Nanobody replacements against a Shewanella nucleotidyltransferase family protein

The target was a nucleotidyltransferase family protein from Shewanella.

Target sequence: MTHNEQYRAQICQWLLEDESRLQALKMCAQLFAQLGIEDWCIAAGFVRDMVWDKLHQLPNSAFNDIDVIYYCQQDISPERDRRLEQALAQSLTQELAQALVQSPSNTLTKTLLGESTCNLPFSVKNQARMHIRNGDAPYASCTDAMSYWPELQTGVGVKLELACSLDDCQQTQAHVSIIHAFDLARLFDFSITHNPKRNRELFTRRVTTKGWLERYSKLAIST

Starting nanobody, numbered sequentially along the chain: QVKLEESGGGLVQAGGSLRLSCAASERLGDSYLMAWFRQAPGAEREFVAVIIWGTGKTYYADSVKGRFTISRDNAKVTVYLQMNNLKREDTAVYFCAVINAADVFFGRENGVYWGQGTQVTVSS

The two are predicted to dock like this:
């Protein structure tokens, strides 16, 4: 088994063990299947932070938001992205409501006893329009767009494939696919690496602002 | 911060009806739910009913199906619980809750705002 096959298998295993991440993947897979969009993933910190947390034996990081990207040349408007964000948020409300009915889930029920605040959740961005904001030539795919992101370790995503497992397509199975712009070994070698396609000052500011070196003691910046 | 103001509790004979109201201090987004929970003396707080704020879809605990109805008024940012055919087992403090689904689903602290509670007492 090659090193990349081992890294891929490890990411898949960790995702399958993470109910919240897997549920986010399921909701996105259903949405993009209904839209007929194959080129999508949940990217960036969703994968990168999971791997770094596991390698440092830390609990899951809190998300600021879940970065969903897709590529579709039809309807590149920001309004479509906002509608998709709303659709995913509504899917979460329906899942939570059904969970309240079906079970004293100790996790969900005990969480409901807390106090105060906050937001989030899905940021949805059609990569077919993002070159304008980023000052790039038009992208050809999600993978192409990720190849311009400031850190190599951020250029990674996952999707859930909903595919028929038999010839008659009457059974559906799911598996995790990993979309990456750079060698997966970079996610596992304890480096944070500047992508020369982006300004070094942006990379440095992101490392500081994200606090990665404070949380992840084994990481080092790679030149 | 969302503040909740509950009303409508009281004493009622078995078989009777009450209507609870809960008004939220701020407008709610589509990713919110409003719910009713209840807590009898010496028991843990238990789910009663929920309405998805954005769609109006409703869900109920099995113990209250067919007897209780949750509804909303979007303009007043208010949820109601109509309780019919009340039983002694329904005696509890009833709490209104506003729930941010993403915060709760991903295990974040403080995804729920609670009301002060209103007592419902069903006499035999």
């Amino acid at each position: 088994m090659t090193h990349n096959e081992q890294y891929r298998a490890q990411i898949c295993q960790w995702l399958l063990e993470d109910e919240s991440r897997l549920q986010a993947l399921k909701m996105c897979a259903q949405l993009f299947a209904q839209l007929g969009i194959e080129d999508w993933c949940i990217a960036a910190g969703f994968v990168r932070d999971m791997v770094w947390d596991k390698l440092h034996q830390l609990p899951n990081s809190a998300f600021n938001d879940i970065d969903v990207i897709y590529y579709c040349q039809q309807d590149i408007s920001p309004e479509r992205d906002r509608r998709l964000e709303q659709a995913l948020a509504q899917s979460l409300t329906q899942e939570l409501a059904q969970a309240l009915v079906q079970s004293p889930s100790n996790t969900l029920t005990k969480t409901l006893l807390g106090e105060s605040t906050c937001n989030l959740p899905f940021s949805v961005k059609n990569q077919a329009r993002m070159h304008i904001r980023n000052g790039d030539a038009p992208y050809a795919s999600c993978t192409d767009a990720m190849s311009y992101w400031p850190e190599l370790q951020t250029g990674v995503g996952v999707k859930l494939e909903l595919a028929c497992s038999l010839d008659d397509c009457q059974q559906t199975q799911a598996h995790v696919s990993i979309i990456h712009a750079f060698d997966l070994a970079r996610l596992f070698d304890f480096s944070i690496t500047h992508n020369p396609k982006r300004n070094r000052e942006l990379f440095t500011r992101r490392v500081t602002t994200k606090g990665w070196l404070e949380r992840y003691s084994k990481l080092a910046i790679s030149t | 911060q969302v503040k909740l103001e509950e009303s409508g509790g009281g004493l009622v004979q078995a078989g009777g009806s009450l209507r609870l109201s809960c008004a939220a201090s701020e407008r709610l987004g589509d990713s919110y739910l409003m719910a009713w929970f209840r807590q009898a003396p010496g028991a843990e707080r238990e789910f009663v009913a929920v309405i998805i704020w954005g769609t109006g879809k409703t869900y109920y605990a099995d113990s209250v199906k067919g007897r209780f109805t949750i509804s909303r008024d979007n303009a007043k940012v208010t949820v109601y619980l109509q309780m019919n055919n009340l039983k002694r087992e329904d005696t509890a403090v009833y709490f209104c809750a506003v729930i941010n689904a993403a915060d709760v689903f991903f295990g974040r602290e403080n995804g729920v705002y609670w009301g002060q509670g209103t007592q419902v007492t069903v006499s035999s």

All structures and outcomes here were computed, by predicting each complex and assessing its interface, and none was measured.

The first design carried Arg108Gly in CDR3, and the calculation was essentially indifferent to it. Arg108 had hydrogen-bonded to the backbone of target Phe63, while the glycine could not be placed reliably. That bond may have mattered little at this stage. The starting nanobody remained the parent, the best design so far and the basis for the next.

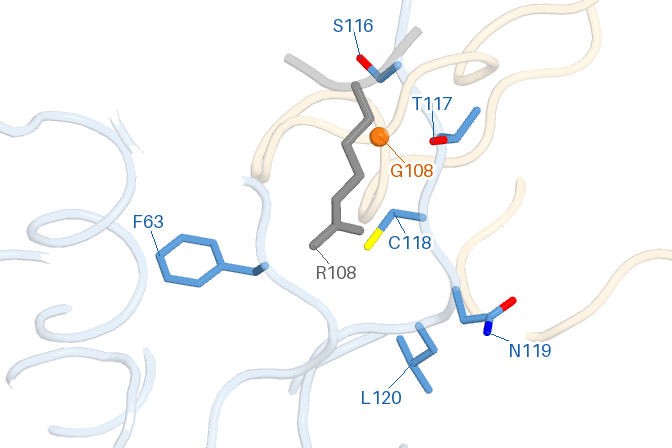
Arg108Gly near target Phe63 and Ser116 to Leu120, with the old side chain in gray, the new residue in orange and the target in blue. The close-ups each come from a single predicted structure, whose polar contacts are dashed; only those that persist from model to model count as bonds in the text.

Phe105Asn, also in CDR3, was disfavored and dropped. The phenylalanine had rested against target Leu92 and Glu95, with its backbone hydrogen-bonded to target Ser20. The asparagine's position was uncertain, but a small polar amide would probably be a poor substitute for a ring covering a leucine.

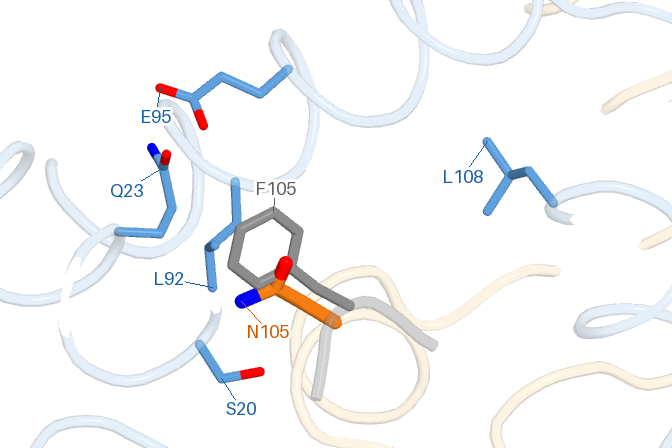
Phe105Asn beside target Ser20, Gln23, Leu92 and Glu95.

In CDR2, Tyr59Arg was predicted to diminish binding, so the tyrosine stayed. It lay along a target helix at Ala97, Gln98 and Val101. No dependable arrangement emerged for arginine, whose flexible, charged side chain plausibly suited this largely nonpolar patch less well than a flat ring.

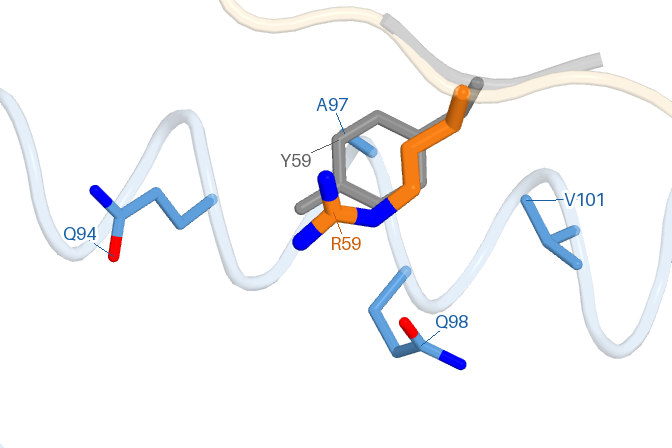
Tyr59Arg with target Ala97, Gln98 and Val101.

The next CDR2 replacement, Val50His, was disfavored by the calculation and discarded. Val50 had touched target Ala97 on the same helix. Histidine may have been too large and polar for that spot, although the model left its placement unresolved.

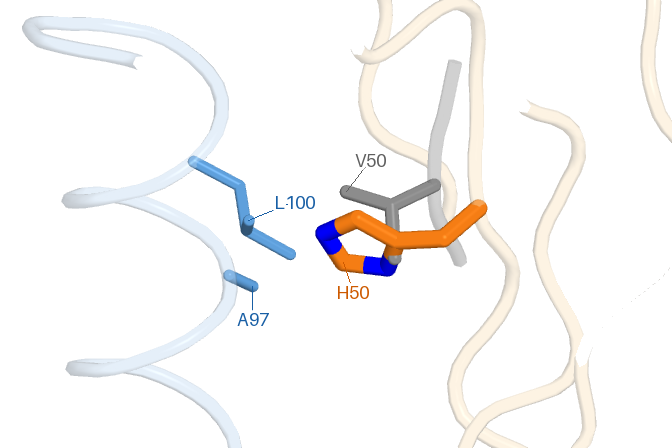
Val50His facing target Ala97 and Leu100.

Asp30Glu in CDR1 and Tyr113Arg in CDR3 came together and were predicted to boost binding. Asp30 had only grazed target Gln86, Gln90 and Thr93, whereas glutamate, one methylene longer, settled against Gln86. Neither residue at binder position 113 touched the target consistently. Added reach is a reasonable explanation, but the replacements were never separated. Both entered the parent.

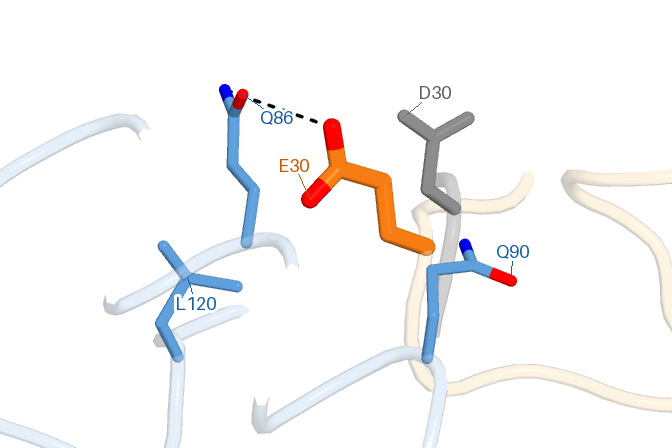
Asp30Glu near target Gln86, Gln90 and Leu120.

Combining Leu33Phe in CDR1 with Asp103Gly in CDR3 was disfavored, and neither was kept. Leu33 had sat against target Thr93 and Ala97, and Asp103 had just brushed target Thr117. Neither new residue was positioned with confidence. Crowding by the ring or loosening of the loop by glycine could each have been responsible.

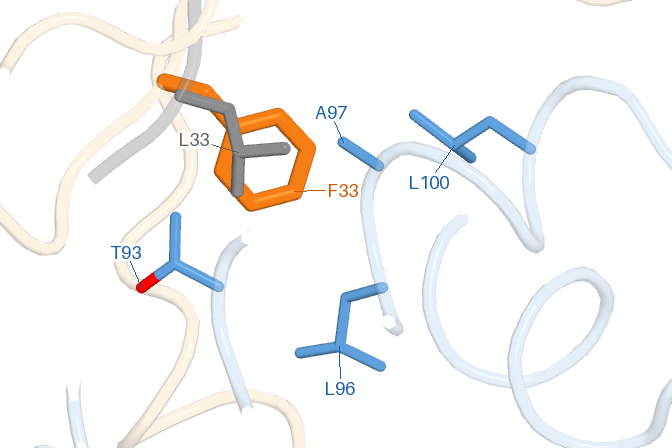
Leu33Phe beside target Thr93, Leu96, Ala97 and Leu100.

Ser31Thr in CDR1 was favored and carried forward. Serine had made only glancing contact with target Ala89, Thr93 and Pro121, while threonine packed against Ala89. Its extra methyl group probably supplied a small nonpolar surface to meet the alanine without giving up the hydroxyl.

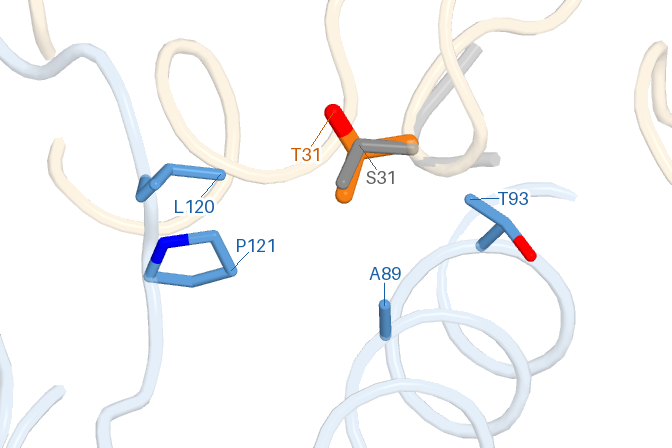
Ser31Thr among target Ala89, Thr93, Leu120 and Pro121.

Gly54Arg in CDR2 was predicted to boost binding and joined the parent. Glycine had skimmed target Gln90, arginine merely skimmed target Gln86, and binder Ile52 lost its contact with target Ala97. These contacts did not explain the gain.

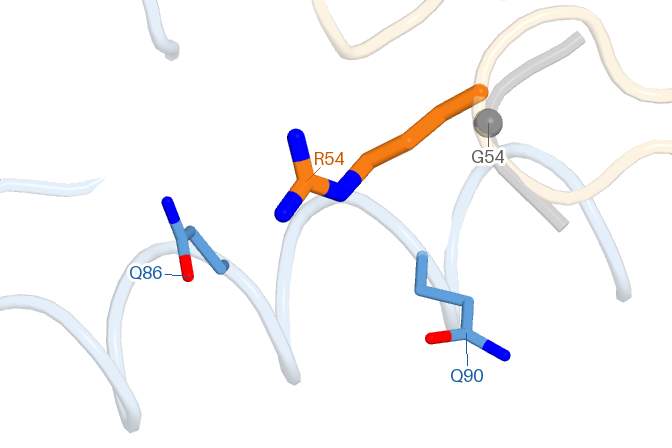
Gly54Arg with target Gln86 and Gln90.

A design pairing Asp103Gly with Phe105Trp in CDR3 came out about level, leaving the parent unchanged. Tryptophan kept the backbone hydrogen bond to target Ser20 and the packing against target Gln23 and Leu92. It also reached target Glu95 and Leu96 and hydrogen-bonded to the Leu92 backbone. Binder Phe106 gained contacts, but binder Thr31 left target Pro121, and position 103 lost its faint contact with target Ser116 and Thr117.

A larger aromatic thus seemed tolerable at 105, though more contacts brought no net benefit. The result also cast suspicion on Leu33Phe in the earlier pair, unless tryptophan was masking a cost of Asp103Gly here.

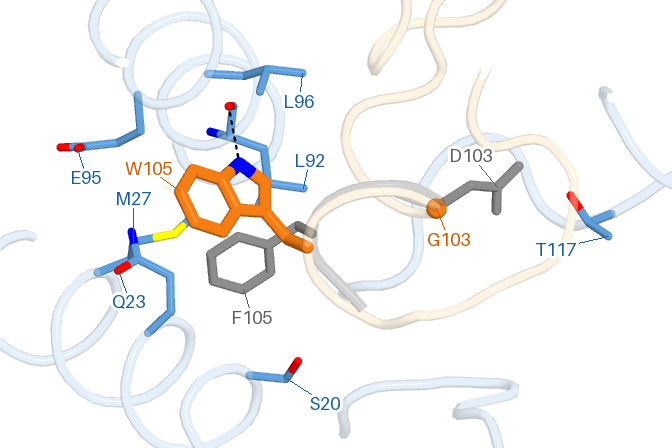
Phe105Trp and Asp103Gly with target Ser20, Gln23, Leu92, Glu95, Leu96 and Thr117.

Back in CDR1, Glu30Asn was strongly disfavored and dropped. In this parent, Glu30 lay against target Leu120. Asparagine made only marginal contact with that residue and with target Gln86, Ala89 and Thr93, and binder Val112 lost touch with target Leu108. Since the original aspartate was also short, length may have mattered here, although losing the charge could have contributed.

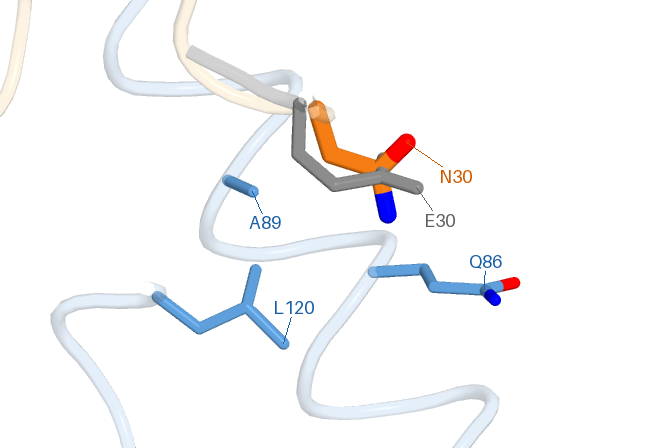
Glu30Asn near target Gln86, Ala89 and Leu120.

Ala102Trp in CDR3 was predicted to diminish binding and was not retained. Alanine had touched only target Pro121, and tryptophan added target Phe63, Asp65 and Ile66. However, binder Phe105 shifted its packing from target Ser20 and Gln23 to Glu95 and Leu96, and binder Arg108 lost its bond to the target Phe63 backbone. The bulky indole apparently won its contacts by disturbing the rest of the loop.

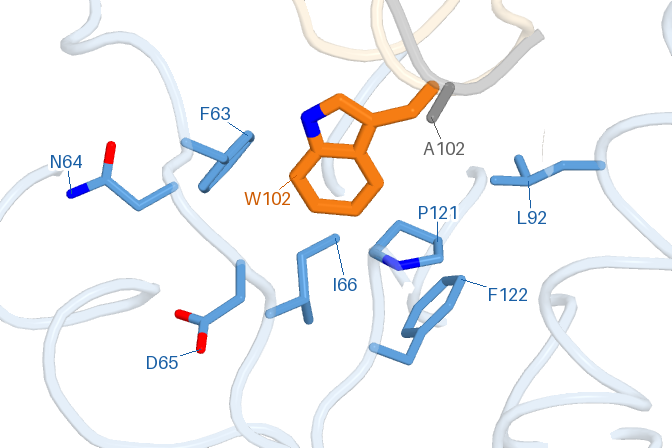
Ala102Trp against target Phe63, Asp65, Ile66 and Pro121.

The CDR3 pair Phe106Ile and Asn110Phe was heavily disfavored, so the parent stood. Phe106 had contacted target Phe63 and Ile66, and isoleucine kept only Phe63. Asn110 had nestled against target Gly114 and Glu115, hydrogen-bonding to the Glu115 backbone and, through its own backbone, to target Ser116. Phenylalanine simply leaned on Glu115. Binder Arg108 again lost its bond, and binder Thr31 its contact with target Pro121. Reduced packing and lost polar anchoring were both plausible causes, and neither replacement could be singled out.

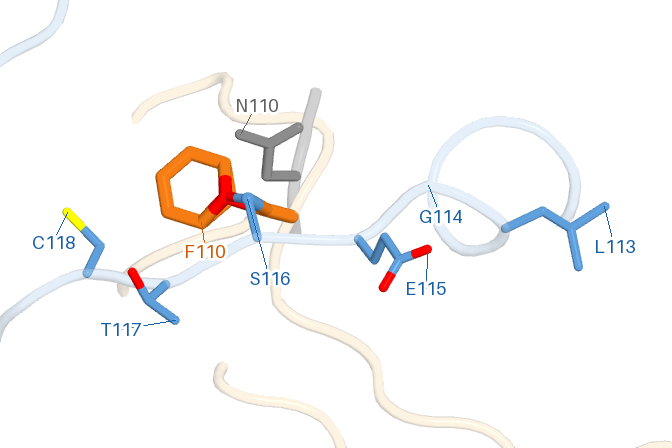
Asn110Phe beside target Gly114, Glu115 and Ser116.

Another CDR3 pair, Asn100Ser and Val112Ile, was favored and became part of the parent. Serine gave up a hydrogen bond to the target Thr117 backbone, and isoleucine kept valine's contact with target Leu108 but not with target Leu112. Elsewhere, binder Leu33, Ile52 and Phe105 gained contacts with target Leu96, Ala97 and Ile66, respectively, while binder Ala101 left target Leu92. The benefit may have come from a resettling of the wider interface, and belonged to the pair jointly.

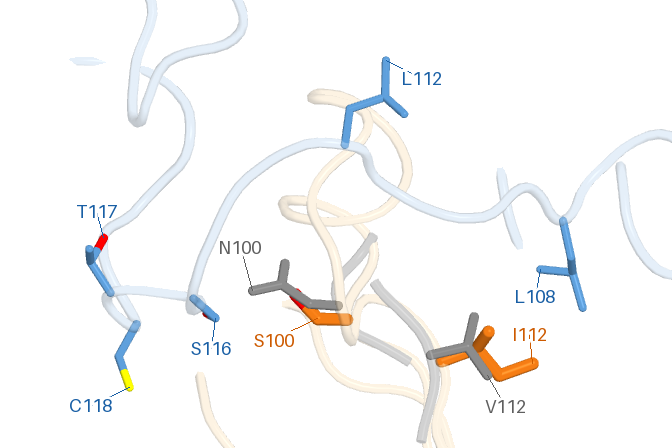
Val112Ile and Asn100Ser with target Leu108, Leu112 and Thr117.

Arg54Gly, restoring the original CDR2 residue, was predicted to diminish binding sharply, and arginine was retained. Arg54 by now packed against target Gln90, whereas glycine had no lasting contact. Binder Glu30 also lost target Leu120, binder Ala101 lost target Leu96, and the backbone bond between binder Glu109 and target Leu113 disappeared, though binder Trp114 gained target Thr111. Arginine was therefore preferred in both backgrounds, perhaps because it steadied the overall fit.

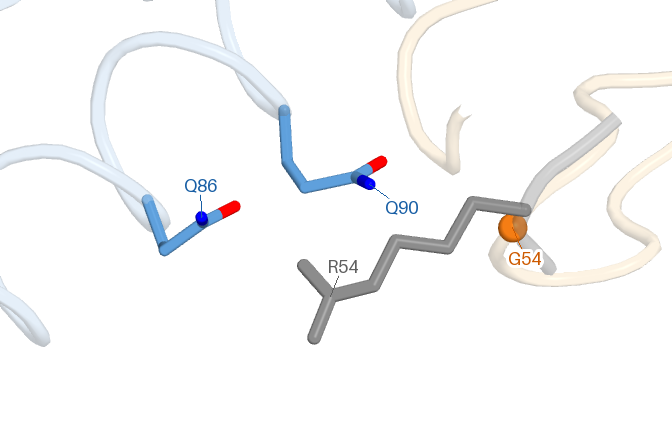
Arg54Gly with target Gln86 and Gln90.

The best design overall carried Asp30Glu, Ser31Thr, Gly54Arg, Asn100Ser, Val112Ile and Tyr113Arg. The calculation favored it over the start by a wide margin and modelled its interface with confidence.

Final sequence: QVKLEESGGGLVQAGGSLRLSCAASERLGETYLMAWFRQAPGAEREFVAVIIWRTGKTYYADSVKGRFTISRDNAKVTVYLQMNNLKREDTAVYFCAVISAADVFFGRENGIRWGQGTQVTVSS

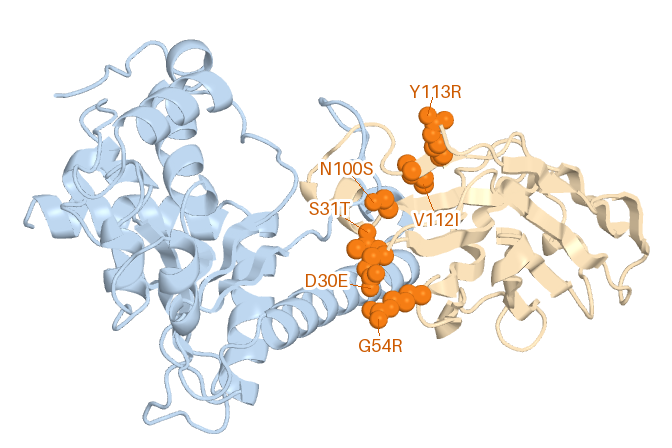
The whole final complex, with the target in pale blue, the binder in pale orange and side chains that differ from the start as orange spheres.

Taken together, the predictions favored a binder that covered the target's helical face from Thr93 to Val101 with nonpolar and aromatic side chains, here Leu33, Phe47, Val50, Ile52, Tyr59 and Ala101. At the edge of that face they preferred the longer glutamate at binder position 30, threonine at 31 and arginine at 54. In CDR3 they favored a small residue at 102 and a large aromatic at 105, against target Leu92. The best design also kept binder Phe106 against target Phe63 and Ile66, a polar Asn110, and an aliphatic residue at 112 against target Leu108, though those positions were varied only in pairs.

The predictions argued against the polar or charged replacements tried at binder positions 50, 59 and 105, a shorter side chain at 30, glycine at 54 and bulk at 102, where extra contacts came at the expense of neighboring ones.